# Mutating an antibody Fv against a predicted Micromonospora kinase

Target, a predicted kinase (possibly one domain of it): MPWASASPETGPHSSPNALLSTRIPAPAGPITVTGVTRLIATRGLPASGKTTFARTLQPSVVRVNRDDLRRMLHGARLFTQWAESQVNTAQRAQVEALLRARVDVCVDDTNLPARTLREWARLAAQHGATFEVHDFTDVPLEECLRRDAARPAEDRVGEEPIRRLHERFLANRPLPLPVPEVTPGRPAAVHPPTGSSGSSTTA

Starting Fv: VH: QVKLVQSGAEVKKPGASVKVSCKASGYTDTSDYTAWVRQAPGQGLEWIGEITLRSGLTNYAQKFQGRATMTADTSTSTVYMELSSLRSEDTAVYYCARGTYDDPDGAVWGQGTTVTVSS VL: DIQMTQSPSSLSASVGDRVTITCQASQDVDGDLNWYQQKPGKAPKLLIYYGNLLNSGVPSRFSGSGSGTDYTFTISSLQPEDIATYYCQQEWNEPLTFGGGTKVEIK

In silico complex, binder last:
Amino acid sequence: MPWASASPETGPHSSPNALLSTRIPAPAGPITVTGVTRLIATRGLPASGKTTFARTLQPSVVRVNRDDLRRMLHGARLFTQWAESQVNTAQRAQVEALLRARVDVCVDDTNLPARTLREWARLAAQHGATFEVHDFTDVPLEECLRRDAARPAEDRVGEEPIRRLHERFLANRPLPLPVPEVTPGRPAAVHPPTGSSGSSTTA
Amino acid sequence: QVKLVQSGAEVKKPGASVKVSCKASGYTDTSDYTAWVRQAPGQGLEWIGEITLRSGLTNYAQKFQGRATMTADTSTSTVYMELSSLRSEDTAVYYCARGTYDDPDGAVWGQGTTVTVSS
Amino acid sequence: DIQMTQSPSSLSASVGDRVTITCQASQDVDGDLNWYQQKPGKAPKLLIYYGNLLNSGVPSRFSGSGSGTDYTFTISSLQPEDIATYYCQQEWNEPLTFGGGTKVEIK
């Protein structure tokens, strides 16, 4: 269970604009290392424990999840090519905007393909963030199937899709899956601003 | 099913540039990538690089870094690959291929564009 | 860059023969290895992905095996329509790289 390093260095937060709001207690989850934003990807089959982990990091690490986006955008998990394209658009926009604002983000999805991880790592590098993977690929298939079947019907992925993901990505491979070596993308030139001028498969 | 149509054959002189297009007819997944692969006459396949359509992020093989530029126009479902400072060694058939991150069965190849670099 | 060494560079076999092509990566690619078939004048066609999984619609006489750095592609019973050049390709790290190809001909 990878956790961010604890750091005693926390900048004081003082905001006059918070006079009308209730202060929220500090979250119990991992603490961001000083000055460096984190992008965290969970990785594993549906129902492998990814979302449970991601929720332990909230609220300080914002969770972005494709299943929640599917339900929010379309009222249901449609899984058509058109609908998934819109989910992809929304997911990328959320993650990029949050990283640009220096907010820690957990992309809580299956994240099984190597290309998916390479793309997240490049996006993190583009925004000066670190990238780490919290891996659940060694949770046994039968346990994932059992946990999924115990979910409310509207949250189930189903046995056949989970078995197909296992066959494609996990069967007969050393687990947990290694993270591929990534060639970082070239960061865009960034000028400092002048003045002031978002569920995939649940774990 | 997505079908990829590439621009027509090009004849160029050394030192010129070429810009090849790859247009999808039908639906375009904005999370898709487009890869470019070339094949010189009688030779094997060579990956040039790829572009992530939604973000515009690119990665090029080191051999092409600085000469290849890929761009995407999502409004027309078209990706472009421009290769500059052409040499006779750049004579090849240039293929685009599109895939999704979640489904390798979705990978689709264009018909190829022949680029000939000669005086 | 991960170099892919494919052998043999060409072979001839009779219809019905078992054909085997090997591919060696310069470093571990963890099963992220594809096999393509290319016929003259055509784009490559994906046959095998992740080392051993058949792409949709590919006949079962085609198979892949291997792990780590060493991979094998097999045609269990060569058919006349299998005349083509075959390429391995790793998808583990960028730049994605191909083997040199194996030209398969019928005797």

Numbering is sequential along each chain. Binder residues are marked VH or VL, and unmarked residues belong to the target.

The site centers on a helix carrying R115, R118, E119 and R122. VH E50 and VL E91 pair with R115, VL E94 pairs with R118 and R122, and VH Y101 hydrogen-bonds to E119. VH also reaches Q81, T89 and R92, while VL meets R168, F169 and the loop around P178.

All structures and binding effects here come from prediction, not measurement. Each round mutates the reference, the best design so far, and is compared with it.

## Round 1: VH T30N/R54L/N59I

Per the model, VH T30N/R54L/N59I probably boosts affinity by a large margin. VH L54 gives up the arginine's hydrogen bond to T89 but still lies against R92, plausibly easing repulsion between like charges. VH I59 settles against R122 and T183, while VH N30 makes only glancing contact. The pose shifts, and VH G56 and VH T58 form backbone hydrogen bonds with A188 and R186. Credit cannot be divided among the mutations, and all carry into the new reference.

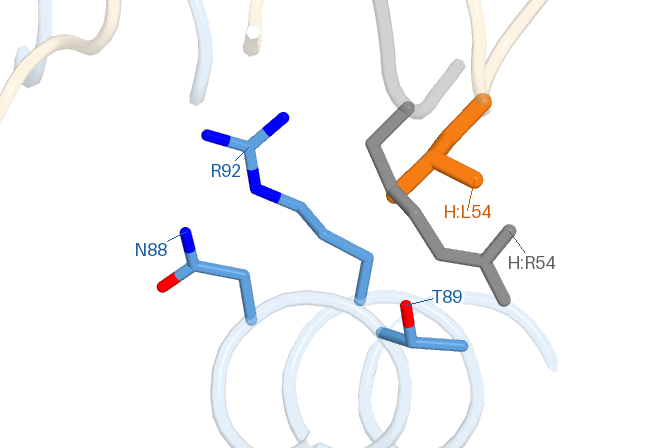
VH R54L beside N88, T89 and R92, with the old side chain gray, the new one orange and target residues blue. Dashes in these pictures mark polar contacts in a single prediction; a bond that most other predictions lack is treated as absent in the text.

## Round 2: VH T52V and VL Y50W/W92Y

With VH T52V and VL Y50W/W92Y, the modelled complex seems more loosely bound. VH V52 gains contact with E119, and VL W50 with P113. VL Y92 keeps its backbone bond to R118 but loses the tryptophan's contacts with A114 and P178–P180. That loss may contribute, though it is not isolated. The reference stays.

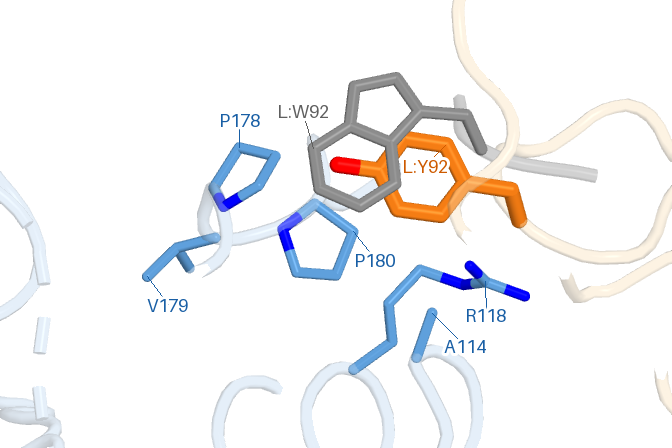
VL W92Y with A114, R118 and P178–P180.

## Round 3: VH Y33G/L57A and VL D32P

The model suggests that VH Y33G/L57A with VL D32P leaves affinity lower than before. VH G33 only grazes R115, VH A57 largely withdraws from R122 and Q126, and VL P32 has no stable contact. VH Y101 also loses E119. Shorter side chains likely leave the central helix less well covered.

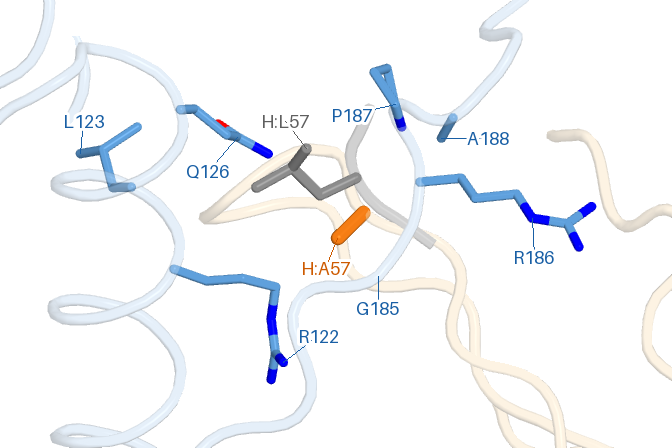
VH L57A near R122, L123, Q126 and G185–A188.

## Round 4: VH D32Q and VL W92V

Per the model, VH D32Q with VL W92V probably leaves affinity about unchanged. VH Q32 trades a salt bridge with R92 for contact with N88. VL V92 keeps only the backbone bond to R118, while VH T28 and VH N30 gain contacts with W82 and Q81. Either the tryptophan matters less than its footprint implies or these gains compensate. Neither mutation is kept.

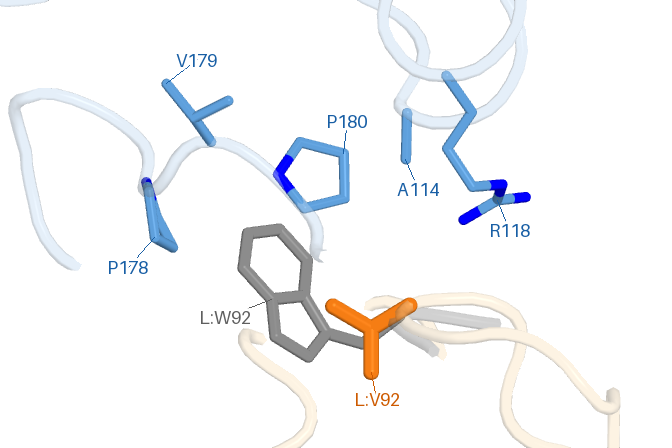
VL W92V with A114, R118 and P178–P180.

## Round 5: VH L57D

With VH L57D, the predicted complex seems far more loosely bound. The aspartate forms a salt bridge with R92 and a hydrogen bond to Q126, but the leucine's packing against R122 and Q126 is gone. VH T71 and VH A72 also lose A189. This single mutation suggests that nonpolar bulk is worth more here than new polar bonds, perhaps because a carboxylate is costly to strip of water.

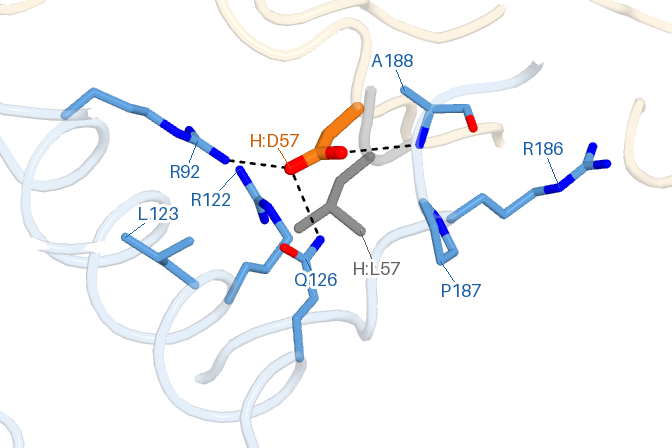
VH L57D among R92, R122, L123, Q126 and R186–A188.

## Round 6: VH D32T/T58W/P104V

The model suggests that VH D32T/T58W/P104V lowers affinity. VH W58 rests against R186 and A188 and keeps its backbone bond, but loses the threonine hydroxyl's bond to the R186 backbone. VH T32 drops the R92 salt bridge, and VH V104 meets R168 more fully. The added packing apparently fails to repay the lost polar contacts.

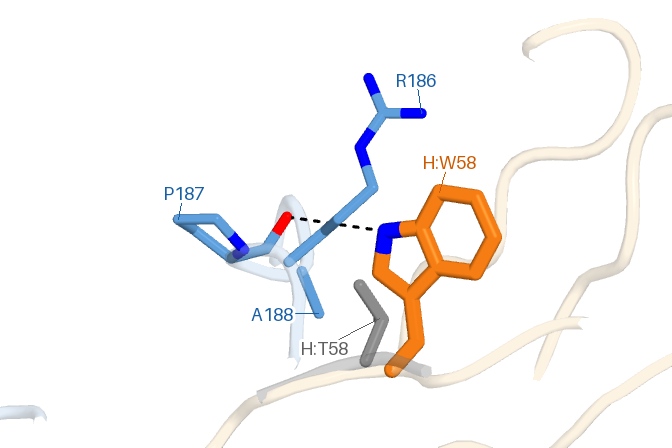
VH T58W beside R186, P187 and A188.

## Round 7: VH N30Q/T52R and VL W92I

Per the model, VH N30Q/T52R with VL W92I probably lowers affinity sharply. VH Q30 hydrogen-bonds to S85. VH R52 pairs with E119 but brings positive charge close to R122. VL I92 loses A114 and P178–P180. Valine shed those same contacts in round 4 without a net predicted cost, which makes the new arginine a plausible suspect.

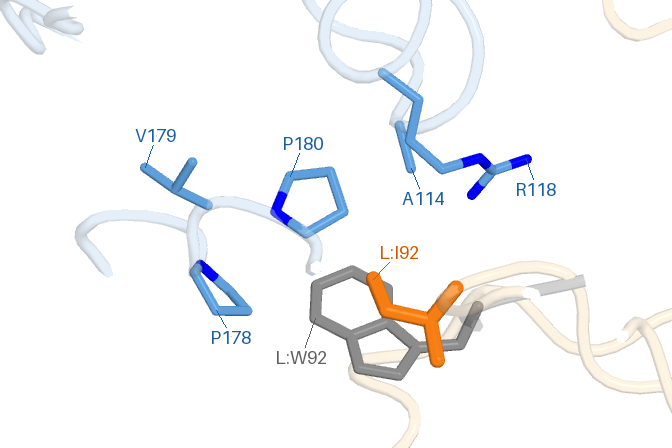
VL W92I with A114, R118 and P178–P180.

## Round 8: VH Y33R/I51V/S55G

With VH Y33R/I51V/S55G, the computed complex seems less tightly bound. VH R33 still touches R115, but now sets like charges together, and VH Y101 loses its R115 contact and E119 hydrogen bond. VH V51 remains marginal at A188, while the VH G55 backbone bonds to Q126. Repulsion at R115 is a reasonable explanation.

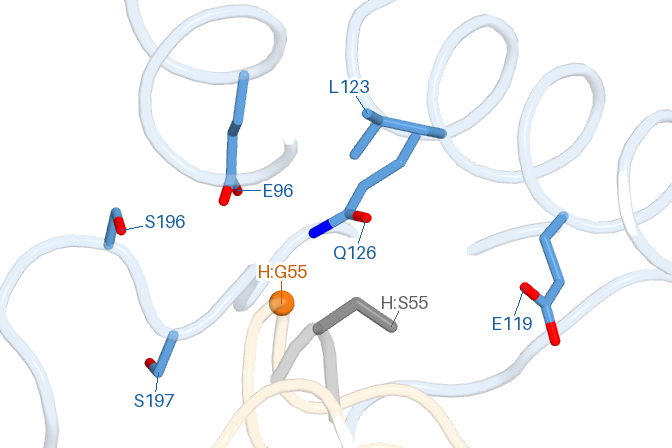
VH S55G with nearby residues including E119, L123 and Q126.

## Round 9: VH I59N/Y101S

The model suggests that VH I59N/Y101S leaves affinity below the reference. Restoring VH N59 keeps R122 but gives up T183. VH S101 still touches R115 but neither covers nor bonds to E119. Both positions become more polar and cover less of the target, so either could be responsible.

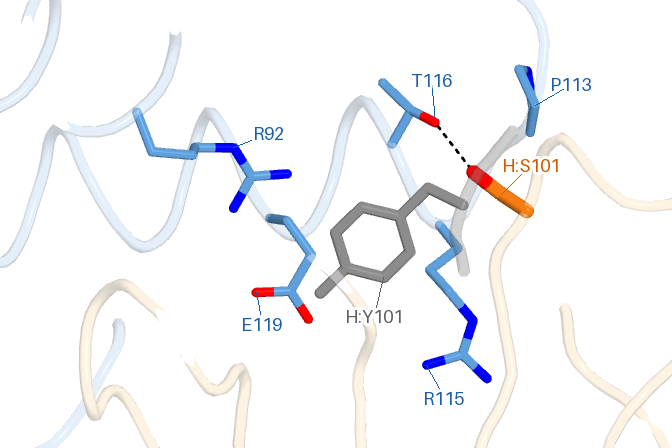
VH Y101S near R92, P113, R115, T116 and E119.

## Round 10: VH Y33D/L57K

Per the model, VH Y33D/L57K probably weakens binding greatly. The complex cannot be placed reliably, so no new contacts can be assigned. Charges replace the side chains that covered R115, R122 and Q126. The result is consistent with VH L57D, although either mutation could be the cause.

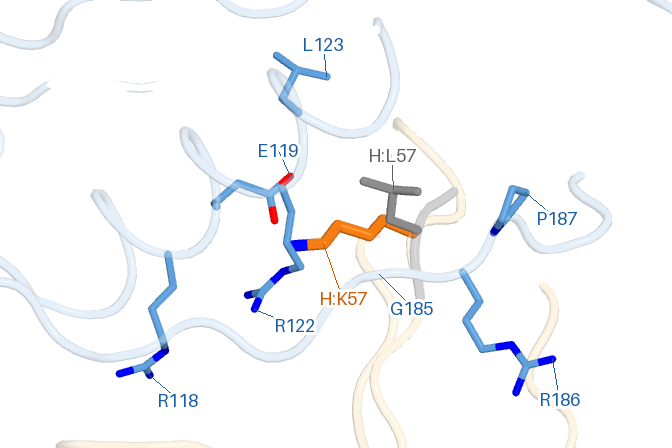
VH L57K laid onto the earlier design's pose, near R118, E119, R122, L123 and G185–P187.

## Round 11: VH Y101I and VL L53N

With VH Y101I and VL L53N, the modelled complex seems more tightly bound. VH I101 loses the hydroxyl bond to E119, but still covers R115 and E119, and its backbone bonds to T116. Set beside the serine variant, this hints that bulk matters more here than a hydroxyl. VL N53 gives up E167 and adds a hydrogen bond to the R168 backbone. VH L57 also gains G185 and R186. The mutations enter the reference together, their separate effects unknown.

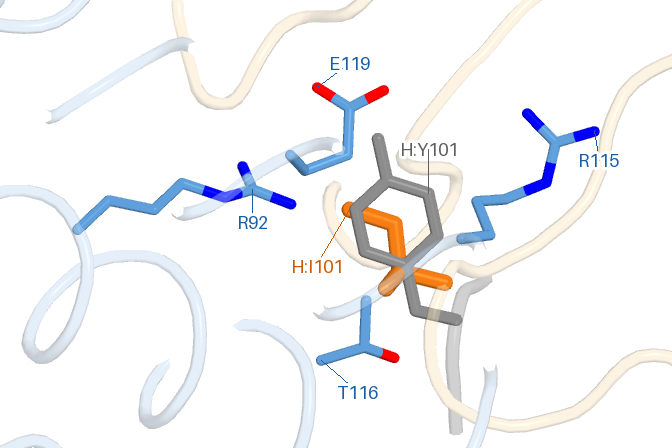
VH Y101I near R92, R115, T116 and E119.

## Round 12: VH N30Q/T58E

The model suggests that VH N30Q/T58E reduces affinity relative to the new reference. VH Q30 only brushes S85 and T89. VH E58 touches A188 and keeps its backbone bond to R186 but, like tryptophan, loses the side-chain bond. VH A72 also loses its bond to A189. The threonine may help hold this loop against VH.

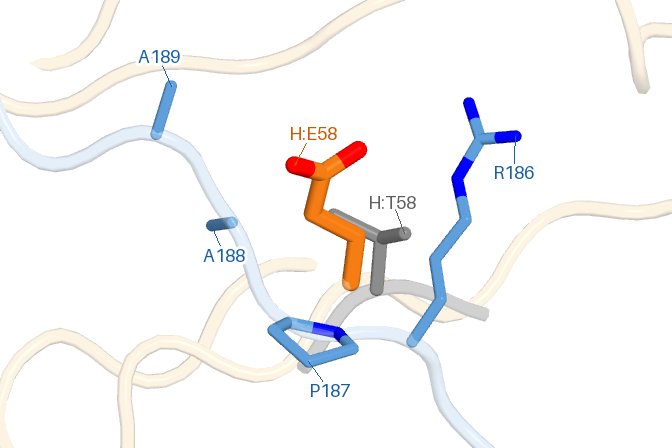
VH T58E beside R186–A189.

## Round 13: VH I59F

Per the model, VH I59F probably lowers affinity. The ring keeps R122 and exchanges T183 for P184 and G185, while VH D105 gains a salt bridge with R168. These contacts do not readily explain the decline. Both asparagine and phenylalanine lose T183, so isoleucine's branched shape may fit better.

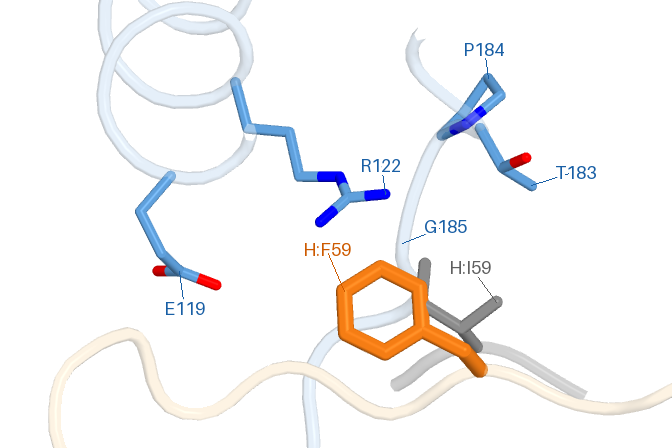
VH I59F among E119, R122 and T183–G185.

## Round 14: VH T28S/D32M/S55E

With VH T28S/D32M/S55E, the predicted complex seems looser. Neither VH S28 nor VH M32 holds a lasting contact. VH E55 replaces a backbone bond to Q126 with a salt bridge to R92, but sits close to E119, and VH T52 loses its hold on E119. A charge attracted by one neighbor may be repelled by the next.

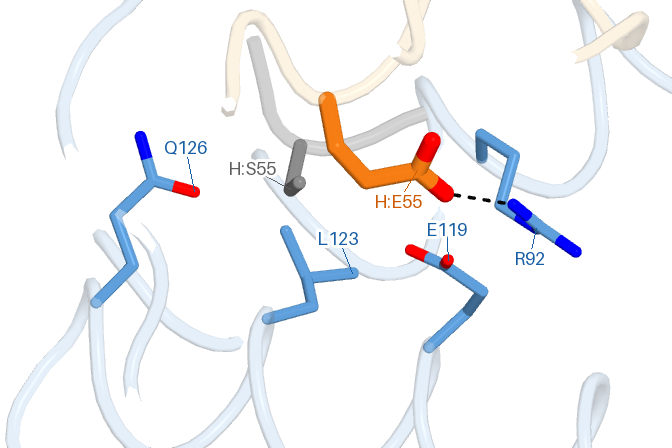
VH S55E among R92, E119, L123 and Q126.

## Round 15: VH D32I/S55H

The model suggests that VH D32I/S55H leaves affinity lower. VH I32, like the aspartate in this reference, makes no stable contact. VH H55 bonds to R92 and touches L123, but the Q126 bond goes and VH L57 loses G185. The contacts give no clear cause.

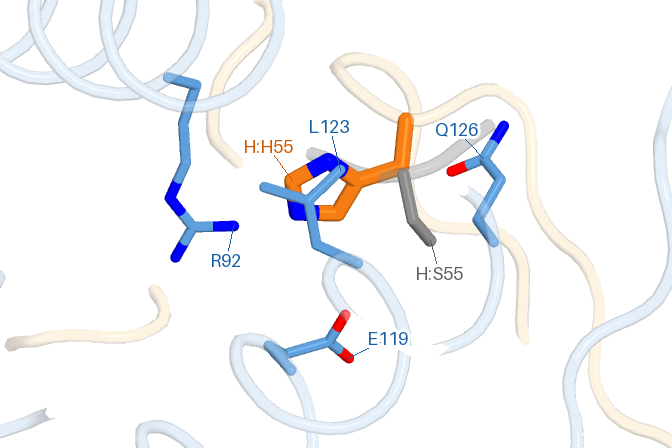
VH S55H among R92, E119, L123 and Q126.

## Round 16: VL Y50I

Per the model, VL Y50I probably boosts affinity. The isoleucine keeps F169 and releases P113. Across the interface, VH Y27 gains Q81 and S85, including a hydrogen bond to S85, while VH I51 and VH T52 lose some packing. A compact hydrophobic side chain may let the Fv seat better, a reading consistent with the tryptophan variant in round 2. This becomes the reference.

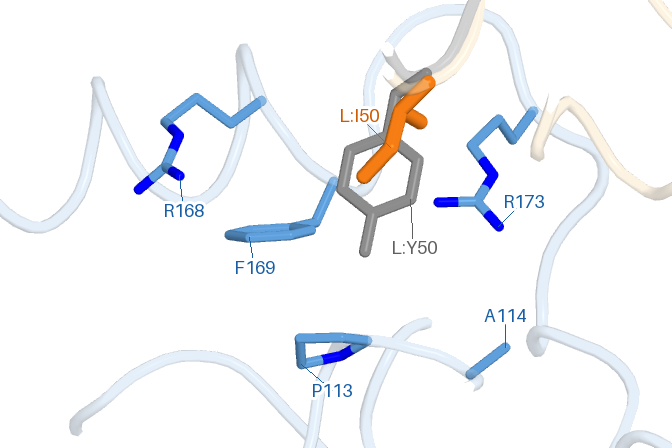
VL Y50I near P113, A114, R168, F169 and R173.

## Round 17: VH D29F/I51Q and VL E94K

With VH D29F/I51Q and VL E94K, the computed complex seems much more loosely bound. No dependable pose emerges. In the reference, VH D29 bonds to S85, VH I51 lightly touches A188 and V190, and VL E94 pairs with R118 and R122. Reversing that charge is a likely source of harm, though it is not tested alone.

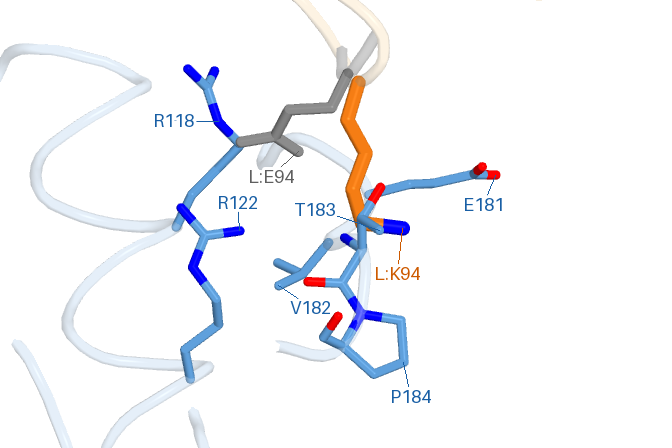
VL E94K laid onto the earlier design's pose, near R118, R122 and E181–P184.

## The final design

The best design comes from round 16 and carries VH T30N/R54L/N59I/Y101I and VL Y50I/L53N. Its interface is confidently modelled, and its predicted binding is far stronger than at the start.

Final Fv: VH: QVKLVQSGAEVKKPGASVKVSCKASGYTDNSDYTAWVRQAPGQGLEWIGEITLLSGLTIYAQKFQGRATMTADTSTSTVYMELSSLRSEDTAVYYCARGTIDDPDGAVWGQGTTVTVSS VL: DIQMTQSPSSLSASVGDRVTITCQASQDVDGDLNWYQQKPGKAPKLLIYIGNNLNSGVPSRFSGSGSGTDYTFTISSLQPEDIATYYCQQEWNEPLTFGGGTKVEIK

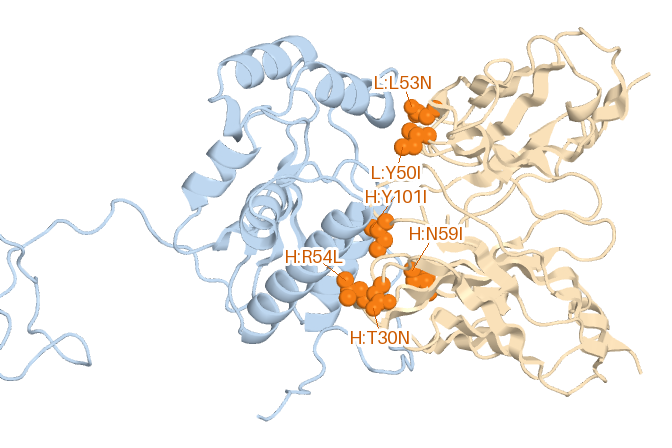
The whole final complex, with the target pale blue, the binder pale orange and side chains that differ from the start as orange spheres.

## What this target wants from a binder

The predictions favor acidic partners for the central arginines: VH E50 and VL E91 for R115, and VL E94 for R118 and R122. Around these salt bridges they favor uncharged bulk, with tyrosine at VH 33, leucine at VH 54 and VH 57, and isoleucine at VH 59 and VH 101. Isoleucine at VL 50 suits F169. Single mutations support the choices at VH 57, VH 59 and VL 50, while the others rest on combined mutations or modelled contacts.

At the edges, the favored designs bond to the target's backbone. VH G56, VH T58, VH A72 and VH T74 hold the R186–H191 stretch, and VL N53 holds R168. Small polar side chains remain preferred at VH 52, VH 55 and VH 58. VL W92 covers P178–P180, though it may not be essential.

The predictions argue against positive charge near R115, R118 or R122, against either charge at VH 57, and against a ring at VH 59. A new salt bridge alone is a poor guide on this surface, especially when it costs nonpolar packing or lands beside a like charge.